# Nanobody mutations against the DUF2785 domain-containing protein of Mammaliicoccus sciuri

The target is a DUF2785 domain-containing protein from Mammaliicoccus sciuri.

Target sequence: MLDRSFSALIIGIVVEYLEEHEQLSQDVYEKIINLSIDYMDKETDVRGYVQGTGWIHSIAHGSDLLATCVRSKYYSGDCNKVILKVIAKKLYQLNTDLSCYIDDEDERQAFIIEALLENGLTDQELSNWVSELFVSVNQTDLNQSEEAYLSYFRIRKNIKDFLKTLYFRLKFNQKYQVTQDKIEEILNKLYLELTQQGE

Starting nanobody, numbered sequentially along the chain: QVQLQESGGGLVQSGGSLRLSCAASRNVDILNYMGWYRQAPGNQRELVASINFVDEINYVDSVKGRFTISRDIAENTVYLQMNSLNPEDTAVYYCKGVTVENGDTNEYWGKGTQVTVSS

Folding the sequences together gives this model.
């Protein structure tokens, strides 16, 4: 765990250095972005700070690395869909004790989205992806088990926190109104359900 | 409009196997969620197995290791392989599909197929 997370952090720093000094080649870049996507896809340790151990932050470091890869001049946009799918997969990821993200991982995952928008992802494409985020968790059978019941609320918290973070970043940027409106619609629907005003 | 059609139900002896299929009546580009549900007499409909848009698969505990959900993306068909059946698996099995079109969620249910497991 710590070795993978530390490696992701170091690789991100190295990529930035190499590109800043015009020493990053296309071949090395292609290897790094593919490894970065694979790292995020497979990483299941979603812990931030662990008392007695310190910062693990594997998802945050992977997110920073992936955002760095997306900002590179070598990024072509061909990975937009797979990167979005991996972000969604990580929003659905809980620890073995069913704990959700609590250490700013939503902020780091939003860096990837901002980088994608700067590098060819359209407002409409992002809005469509946002619309998909709750679909699967909303199918949870709450009566199946205590674990299903807890997972339902914890995954929804990950998604809500991520959408709130993304919303305000887009709003402060004063861009991407289609996605902003979609997030407002989604969050307002959740608010109405909680207050029993959804008719 | 999408119609889901289940097939493969029937009568089987305890310990036997059945394979259920759920196919869309029209070509649908993306199914964001597909699930198998079952309802025994006097009970509520319950989830059996599902596959979501990030390809995560879930099973209810009572079927883990015995049932396998899979899909054929080209045919827009989801399968439920049911092995080591026991009488407690007797139910009407329903397929559920969910799509997202223009930001709107649409849910579709099949008509159901009877599975009866004799002791």
């Amino acid at each position: 765990m710590l070795d993978r997370s530390f490696s992701a952090l170091i690789i991100g720093i190295v990529v930035e250095y190499l590109e800043e000094h015009e020493q990053l080649s296309q071949d090395v870049y292609e290897k790094i972005i593919n490894l970065s996507i694979d790292y995020m896809d497979k990483e299941t340790d979603v812990r931030g700070y662990v008392q007695g151990t310190g910062w693990i932050h594997s998802i945050a470091h992977g997110s920073d690395l992936l955002a760095t890869c997306v900002r590179s001049k070598y990024y072509s946009g061909d990975c937009n869909k797979v990167i979005l799918k991996v972000i969604a997969k990580k929003l659905y990821q809980l620890n073995t004790d069913l704990s959700c993200y609590i250490d700013d991982e939503d902020e780091r995952q939003a860096f990837i989205i901002e980088a994608l928008l700067e590098n060819g992802l359209t407002d409409q494409e992002l809005s469509n992806w946002v619309s998909e985020l709750f679909v699967s968790v909303n199918q949870t059978d709450l009566n199946q088990s205590e674990e299903a019941y807890l997972s339902y609320f914890r995954i929804r918290k990950n998604i809500k926190d991520f959408l709130k973070t993304l919303y305000f970043r887009l709003k402060f940027n004063q861009k991407y109104q289609v996605t902003q409106d979609k997030i407002e619609e989604i969050l307002n629907k959740l608010y109405l359900e909680l207050t029993q005003q959804g008719e | 409009q999408v119609q889901l059609q289940e097939s493969g139900g029937g009568l089987v002896q305890s310990g036997g196997s059945l394979r259920l299929s759920c196919a869309a009546s029209r070509n649908v580009d993306i199914l964001n969620y597909m699930g198998w549900y079952r309802q025994a007499p006097g009970n509520q409909r319950e989830l059996v197995a599902s596959i979501n848009f990030v390809d995560e698969i879930n099973y209810v505990d009572s079927v883990k290791g015995r049932f396998t959900i899979s899909r054929d993306i080209a045919e827009n068909t989801v399968y439920l392989q049911m092995n080591s059946l026991n009488p407690e698996d007797t139910a009407v099995y329903y397929c559920k599909g969910v799509t997202v079109e223009n930001g709107d969620t649409n849910e579709y249910w099949g008509k159901g197929t009877q599975v009866t497991v004799s002791s």

Every structure and binding outcome described here is computed; none has been measured in a laboratory.

## Trial 1: Y33L/V54W

The working design is the starting nanobody. Its Y33, in CDR1, rests against the target's Q139, while V54, in CDR2, sits against A88 and K89. Y33L swaps an aromatic ring for a smaller aliphatic chain; V54W does roughly the reverse. Would you label the Y33L/V54W variant a gain, a loss, or neutral for binding?

Prediction: Loss. The variant is modelled as a worse binder, so the starting nanobody stays. L33 keeps Q139 and adds V135, and W54 keeps its neighbors and adds Y92, but the binder's N52 loses its contact with S136. That loss may matter, though the contacts do not clearly explain the result.

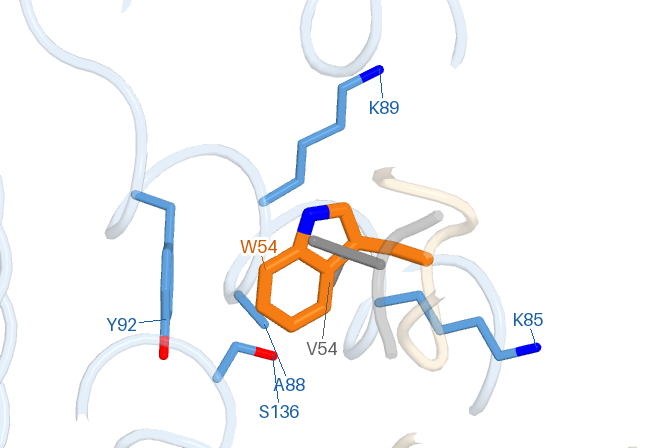
V54W in close-up, with the old side chain in gray, the new one in orange and the target's K85, A88, K89, Y92 and S136 in blue. Each close-up shows one of several predicted models, with close polar atoms joined by dashes; the description keeps to bonds found in a majority of the models.

## Trial 2: N32P/N52F

In the working design, N32 (CDR1) only grazes the target's E132, V135 and S136. N52 (CDR2) makes firmer contact with S136. The mutations put a rigid proline at the first position and a large, nonpolar ring at the second. Rate N32P/N52F: helps, hurts, or neutral?

Prediction: Hurts. Binding is predicted to be far worse, and the working design is unchanged. The model finds no placement it trusts, so the new contacts can't be read. Phenylalanine can't replace asparagine's polar groups beside a serine, which may contribute, but the trial doesn't separate the two mutations.

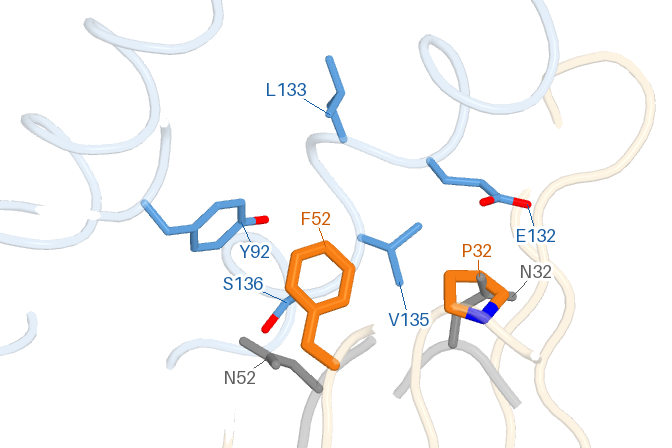
N32P and N52F in close-up, with the target's Y92, E132, L133, V135 and S136.

## Trial 3: Y33Q/N52T

Here the same N52, next to the target's S136, becomes a smaller polar residue, and Y33, next to Q139, becomes glutamine, which is polar but has no ring. How would you characterise the binding outcome of Y33Q/N52T?

Prediction: Impaired binding, by a large margin. The starting nanobody remains the working design. Again the modelled complex is too uncertain to assign contacts. Losing the aromatic surface of Y33 is a plausible cause, though N52T could share the blame.

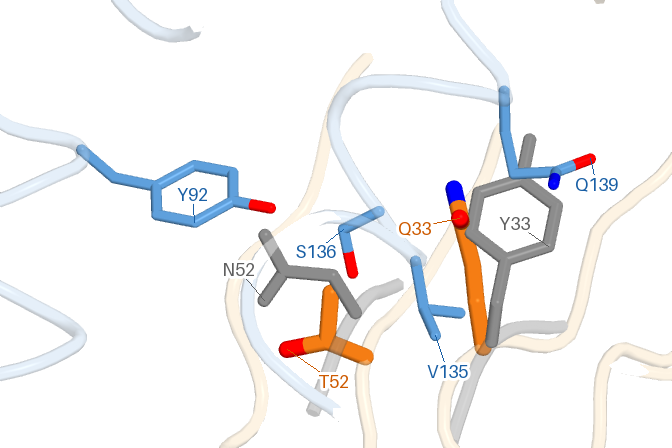
Y33Q and N52T laid onto the earlier design's pose, with the target's Y92, V135, S136 and Q139.

## Trial 4: F53I/V100H

F53, in CDR2, lies against the target's A88, Y92, E132 and L133. V100, in CDR3, touches S131 and E132. F53I trades a ring for a branched aliphatic chain, and V100H brings in a polar ring. Would ordering F53I/V100H give a better binder than the working design?

Prediction: No, an equivalent binder. The variant is expected to bind about as well, so it isn't carried forward. I53 gives up A88 and L133 but touches S136, where its backbone also hydrogen-bonds. H100 adds V135 and a hydrogen bond to the backbone of S131, and N32 gains a backbone hydrogen bond to S136. The likely reading is that polar gains offset lost nonpolar contact.

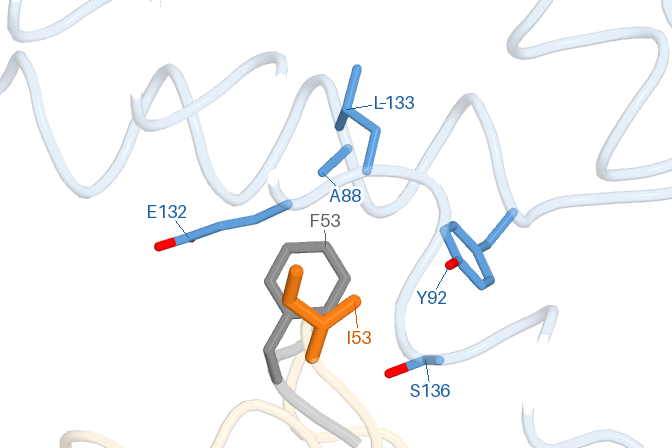
F53I in close-up, with the target's A88, Y92, E132, L133 and S136.

## Trial 5: N32I/Y33S

Both mutations fall in CDR1. N32, loosely placed near the target's E132, V135 and S136, becomes nonpolar; Y33, against Q139, shrinks to a small polar serine. Is the N32I/Y33S variant a gain, a loss, or neutral with respect to binding?

Prediction: Loss, and a large one. The working design stays as it was. No dependable arrangement emerges, so there are no contacts to compare. Serine is far too small to replace tyrosine's contact surface, a likely but unproven contributor given the accompanying N32I.

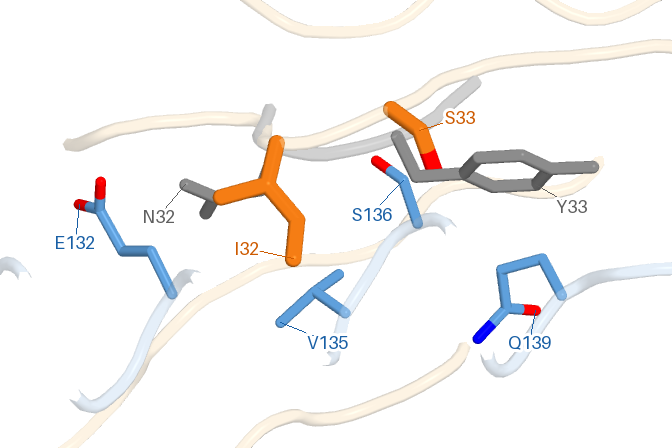
N32I and Y33S laid onto the earlier design's pose, with the target's E132, V135, S136 and Q139.

## Trial 6: N32D/Y33H

The same CDR1 pair changes again. N32D places a negative charge near the target's E132, and Y33H replaces the tyrosine beside Q139 with a smaller, more polar ring. Does N32D/Y33H help, hurt, or leave binding neutral?

Prediction: Hurts. The variant is predicted to bind far worse, and the starting nanobody is kept. The modelled pose is too unsure to show what either residue touches. Repulsion between D32 and E132 is a reasonable suspicion, but Y33H may be at fault too.

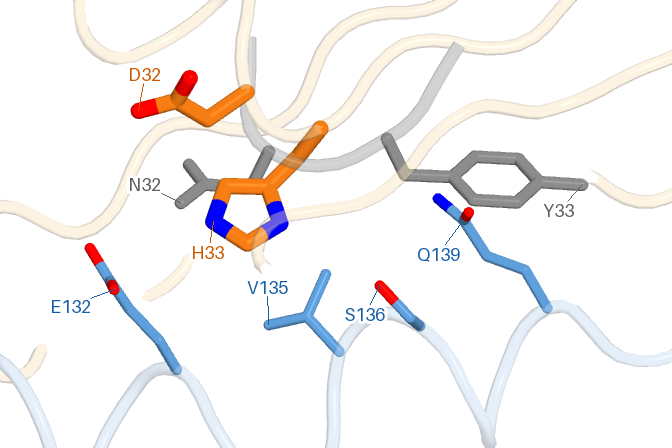
N32D and Y33H in close-up, with the target's E132, V135, S136 and Q139.

## Trial 7: N32S/V54I

N32 still only skims E132, V135 and S136 on the target, and V54 still rests on A88 and K89. N32S installs a smaller polar residue; V54I extends the aliphatic side chain slightly. What is the binding outcome of N32S/V54I?

Prediction: Improved binding. The variant is modelled as better and becomes the new working design. S32 hydrogen-bonds to E132 and contacts V135, while I54 keeps A88 and K89 and reaches K85 and Y92. A polar partner for E132 and more nonpolar surface in CDR2 both make sense, but their shares can't be separated.

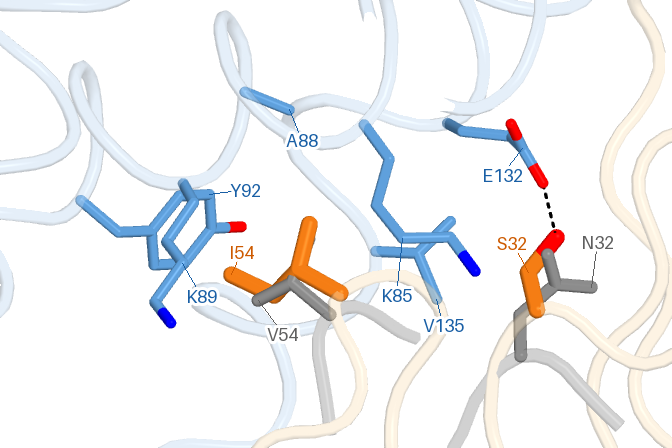
N32S and V54I in close-up, with the target's K85, A88, K89, Y92, E132 and V135.

## Trial 8: N52R/E56D

In the new working design, N52 hydrogen-bonds to the target's S136, and E56, also in CDR2, lies at the fringe of K89 and Y92. N52R adds length and positive charge; E56D keeps the negative charge on a shorter chain. Would N52R/E56D be a better binder to order?

Prediction: No, a worse binder. The trial 7 design is retained. R52 still touches S136 but without the hydrogen bond, D56 has no steady contact, and I54 loses K85. F53 does gain a backbone hydrogen bond to S136, which apparently doesn't compensate for the weaker side-chain contacts.

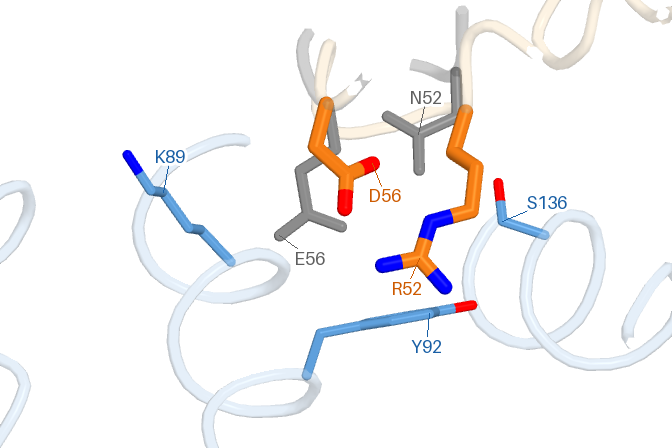
N52R and E56D in close-up, with the target's K89, Y92 and S136.

## Trial 9: Y33Q/F53K

Y33 is against the target's Q139, and F53 is against A88, E132 and L133. The mutations replace both rings, one with a polar amide and the other with a flexible, positively charged chain. Label Y33Q/F53K: gain, loss, or neutral?

Prediction: Loss, again large. The working design doesn't change. The model can't place the complex confidently. K53 might have paired with E132, but a charged chain is a poor match for A88 and L133, and losing both rings probably removes much nonpolar contact.

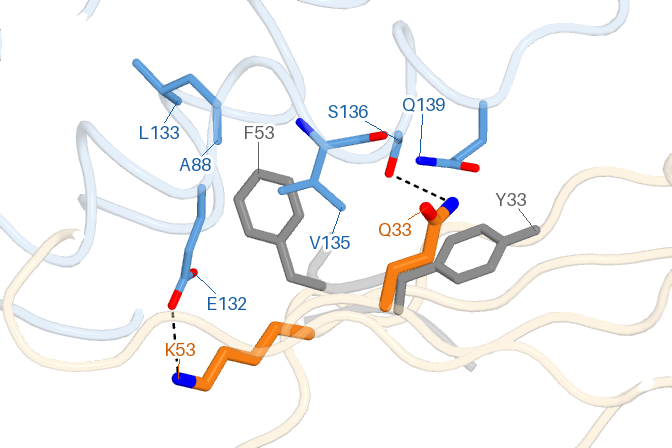
Y33Q and F53K in close-up, with the target's A88, E132, L133, V135, S136 and Q139.

## Trial 10: F53L/D55L

F53 holds the same position against A88, E132 and L133, while D55, nearby in CDR2, forms a salt bridge with the target's K85. Both become leucine. How do you rate F53L/D55L: helpful, harmful, or neutral?

Prediction: Hurts. Binding is predicted to fall far below that of the working design, which stays. L53 retains only a marginal touch on K85. L55 settles against A88 and Y92, and I54 loses Y92. Leucine can't form a salt bridge, so K85 loses its charged partner, a likely part of the damage alongside the lost F53 contacts.

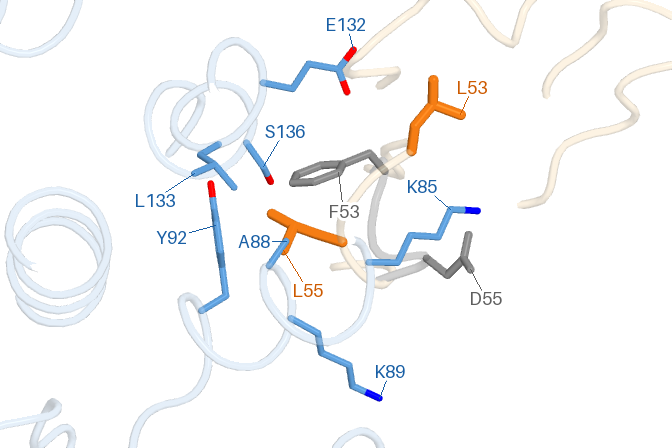
F53L and D55L in close-up, with the target's K85, A88, K89, Y92, E132, L133 and S136.

## Trial 11: G103L/E107Y

In CDR3, the backbone of G103 hydrogen-bonds to the target's K182, and E107 lies at the edge of Q139. G103L adds a nonpolar side chain, and E107Y exchanges a charge for a ring. How does G103L/E107Y change binding?

Prediction: Impaired binding. The variant is modelled as worse and is not carried forward. L103 touches K182, E185 and I186 but loses the backbone hydrogen bond, and Y107 remains marginal. Elsewhere, S32 loses contact with E132, and F53 with A88 and L133. A nonpolar leucine beside charged K182 and E185 seems a poor trade.

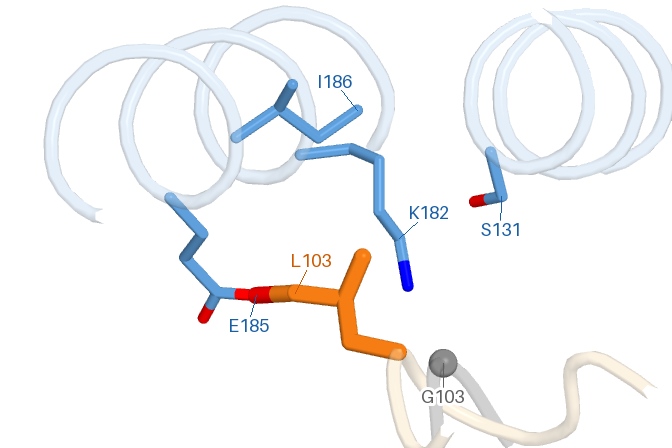
G103L in close-up, with the old binder laid onto the new pose and the target's S131, K182, E185 and I186.

## Trial 12: N52Y/V100D

N52 still hydrogen-bonds to the target's S136, and V100 still sits against S131 and E132. N52Y brings a large ring with a polar hydroxyl; V100D brings a negative charge. Would you get a better binder by ordering N52Y/V100D?

Prediction: No, a worse binder, and by a wide margin. The trial 7 design stays. With no reliable pose, the new contacts are unknown. An aspartate facing E132 would be expected to repel it, which makes V100D a suspect, though this trial can't clear N52Y.

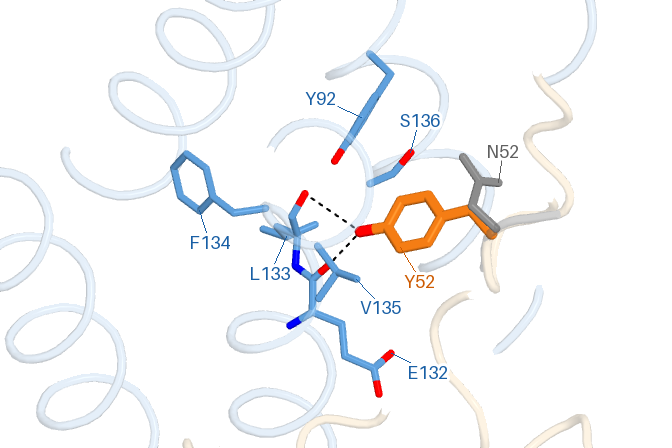
N52Y in close-up, with the target's Y92, E132, L133, F134, V135 and S136.

## Trial 13: I54L/V100K

I54 touches the target's K85, A88, K89 and Y92. I54L merely moves the branch point of the side chain. V100K, next to S131 and E132, introduces a positive charge close to a negative one. Is I54L/V100K a gain, a loss, or neutral?

Prediction: Loss, a large one. The working design is kept. K100 does form a salt bridge with E132 but leaves S131, L54 loses K85, and F53 loses L133. The new charge pair may not repay the lost nonpolar contact, yet these changes don't fully explain so large a drop.

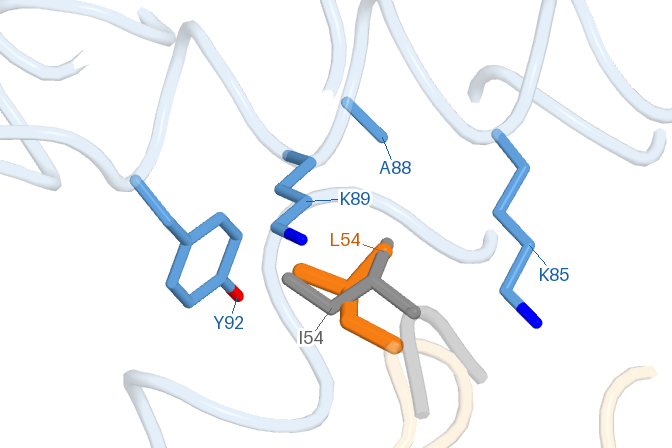
I54L in close-up, with the target's K85, A88, K89 and Y92.

## Trial 14: N52Y/G103S

N52Y returns, now paired with G103S. In the working design, N52 hydrogen-bonds to the target's S136, and G103 offers K182 only its backbone. The new serine adds a small polar side chain. Does N52Y/G103S help, hurt, or make no difference?

Prediction: Helps. The variant is predicted to bind better and becomes the working design. Y52 hydrogen-bonds to Y92 and to the backbone of E132 and L133, and also touches V135 and S136. S103 hydrogen-bonds to Q124 and S127, while its backbone bonds to N128, S131 and K182. Y33 gains V135 and S136, and Y37 a hydrogen bond to Q139, though F53 loses L133. The added polar contacts probably help, but the pair isn't separated.

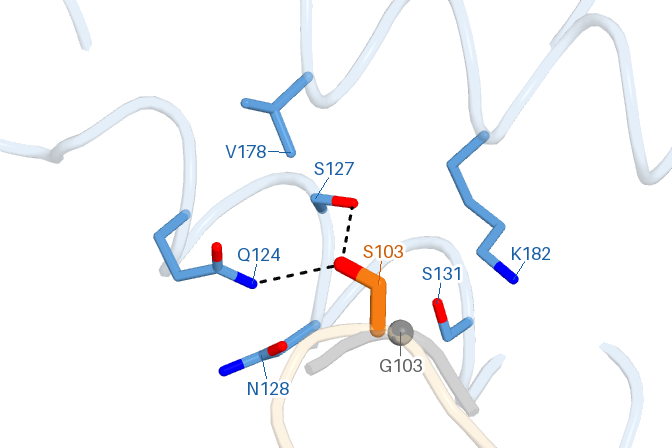
G103S in close-up, with the target's Q124, S127, N128, S131, V178 and K182.

## Trial 15: Y33W/D104E

Y33 now touches the target's V135, S136 and Q139. D104, in CDR3, barely meets K182. Y33W enlarges the aromatic surface, and D104E lengthens the side chain while keeping its charge. How would you describe the effect of Y33W/D104E on binding?

Prediction: Improved binding. This variant replaces the working design. W33 keeps the same neighbors, and E104 forms a salt bridge with K182 despite lying near the like-charged E185. The longer acidic chain probably explains the new salt bridge; how much W33 adds is unresolved.

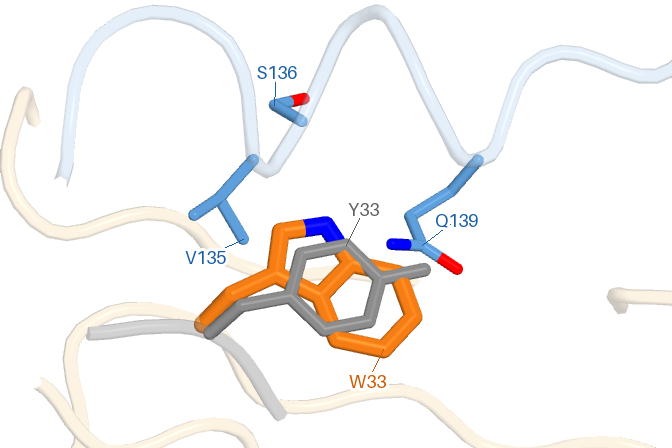
Y33W in close-up, with the target's V135, S136 and Q139.

## The final design

The trial 15 variant is the overall best, predicted to bind far better than the starting nanobody. It carries N32S/Y33W/N52Y/V54I/G103S/D104E.

Final nanobody: QVQLQESGGGLVQSGGSLRLSCAASRNVDILSWMGWYRQAPGNQRELVASIYFIDEINYVDSVKGRFTISRDIAENTVYLQMNSLNPEDTAVYYCKGVTVENSETNEYWGKGTQVTVSS

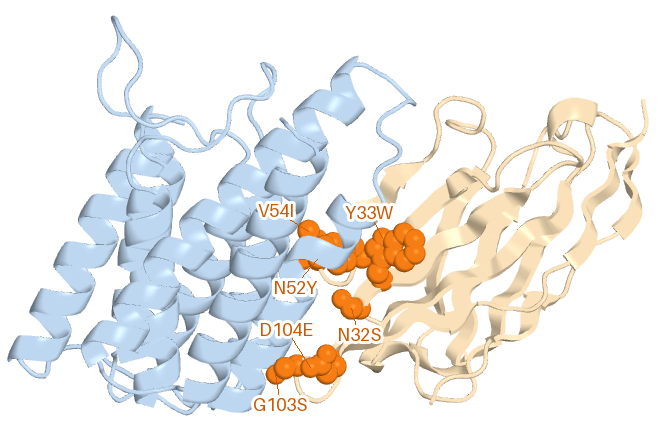
The whole final complex, with the target in pale blue, the binder in pale orange and the side chains that differ from the start as orange spheres.

## What this target wants from a binder

The predictions favor a large aromatic residue at position 33, against V135, S136 and Q139. Tryptophan appears in the best design, while leucine, glutamine, serine and histidine all appear in weaker variants, always with a second mutation. At 32, a small polar serine suits E132; proline, isoleucine and aspartate fare badly in their pairs.

In CDR2, tyrosine at 52 combines a ring with hydrogen bonding, though it succeeds only in the pair without V100D. Position 53 favors a nonpolar residue: phenylalanine stays, isoleucine is tolerated alongside V100H, and lysine is best avoided. Isoleucine at 54 suits the patch around A88 and Y92. An acidic residue at 55 is worth keeping for K85.

In CDR3, the predictions favor a small polar residue at 103, near Q124 and S127, and a glutamate at 104 to reach K182. Position 100 seems best left uncharged, since both aspartate and lysine there accompany large predicted losses. Most mutations were tried in pairs, so these preferences are leads to test one at a time.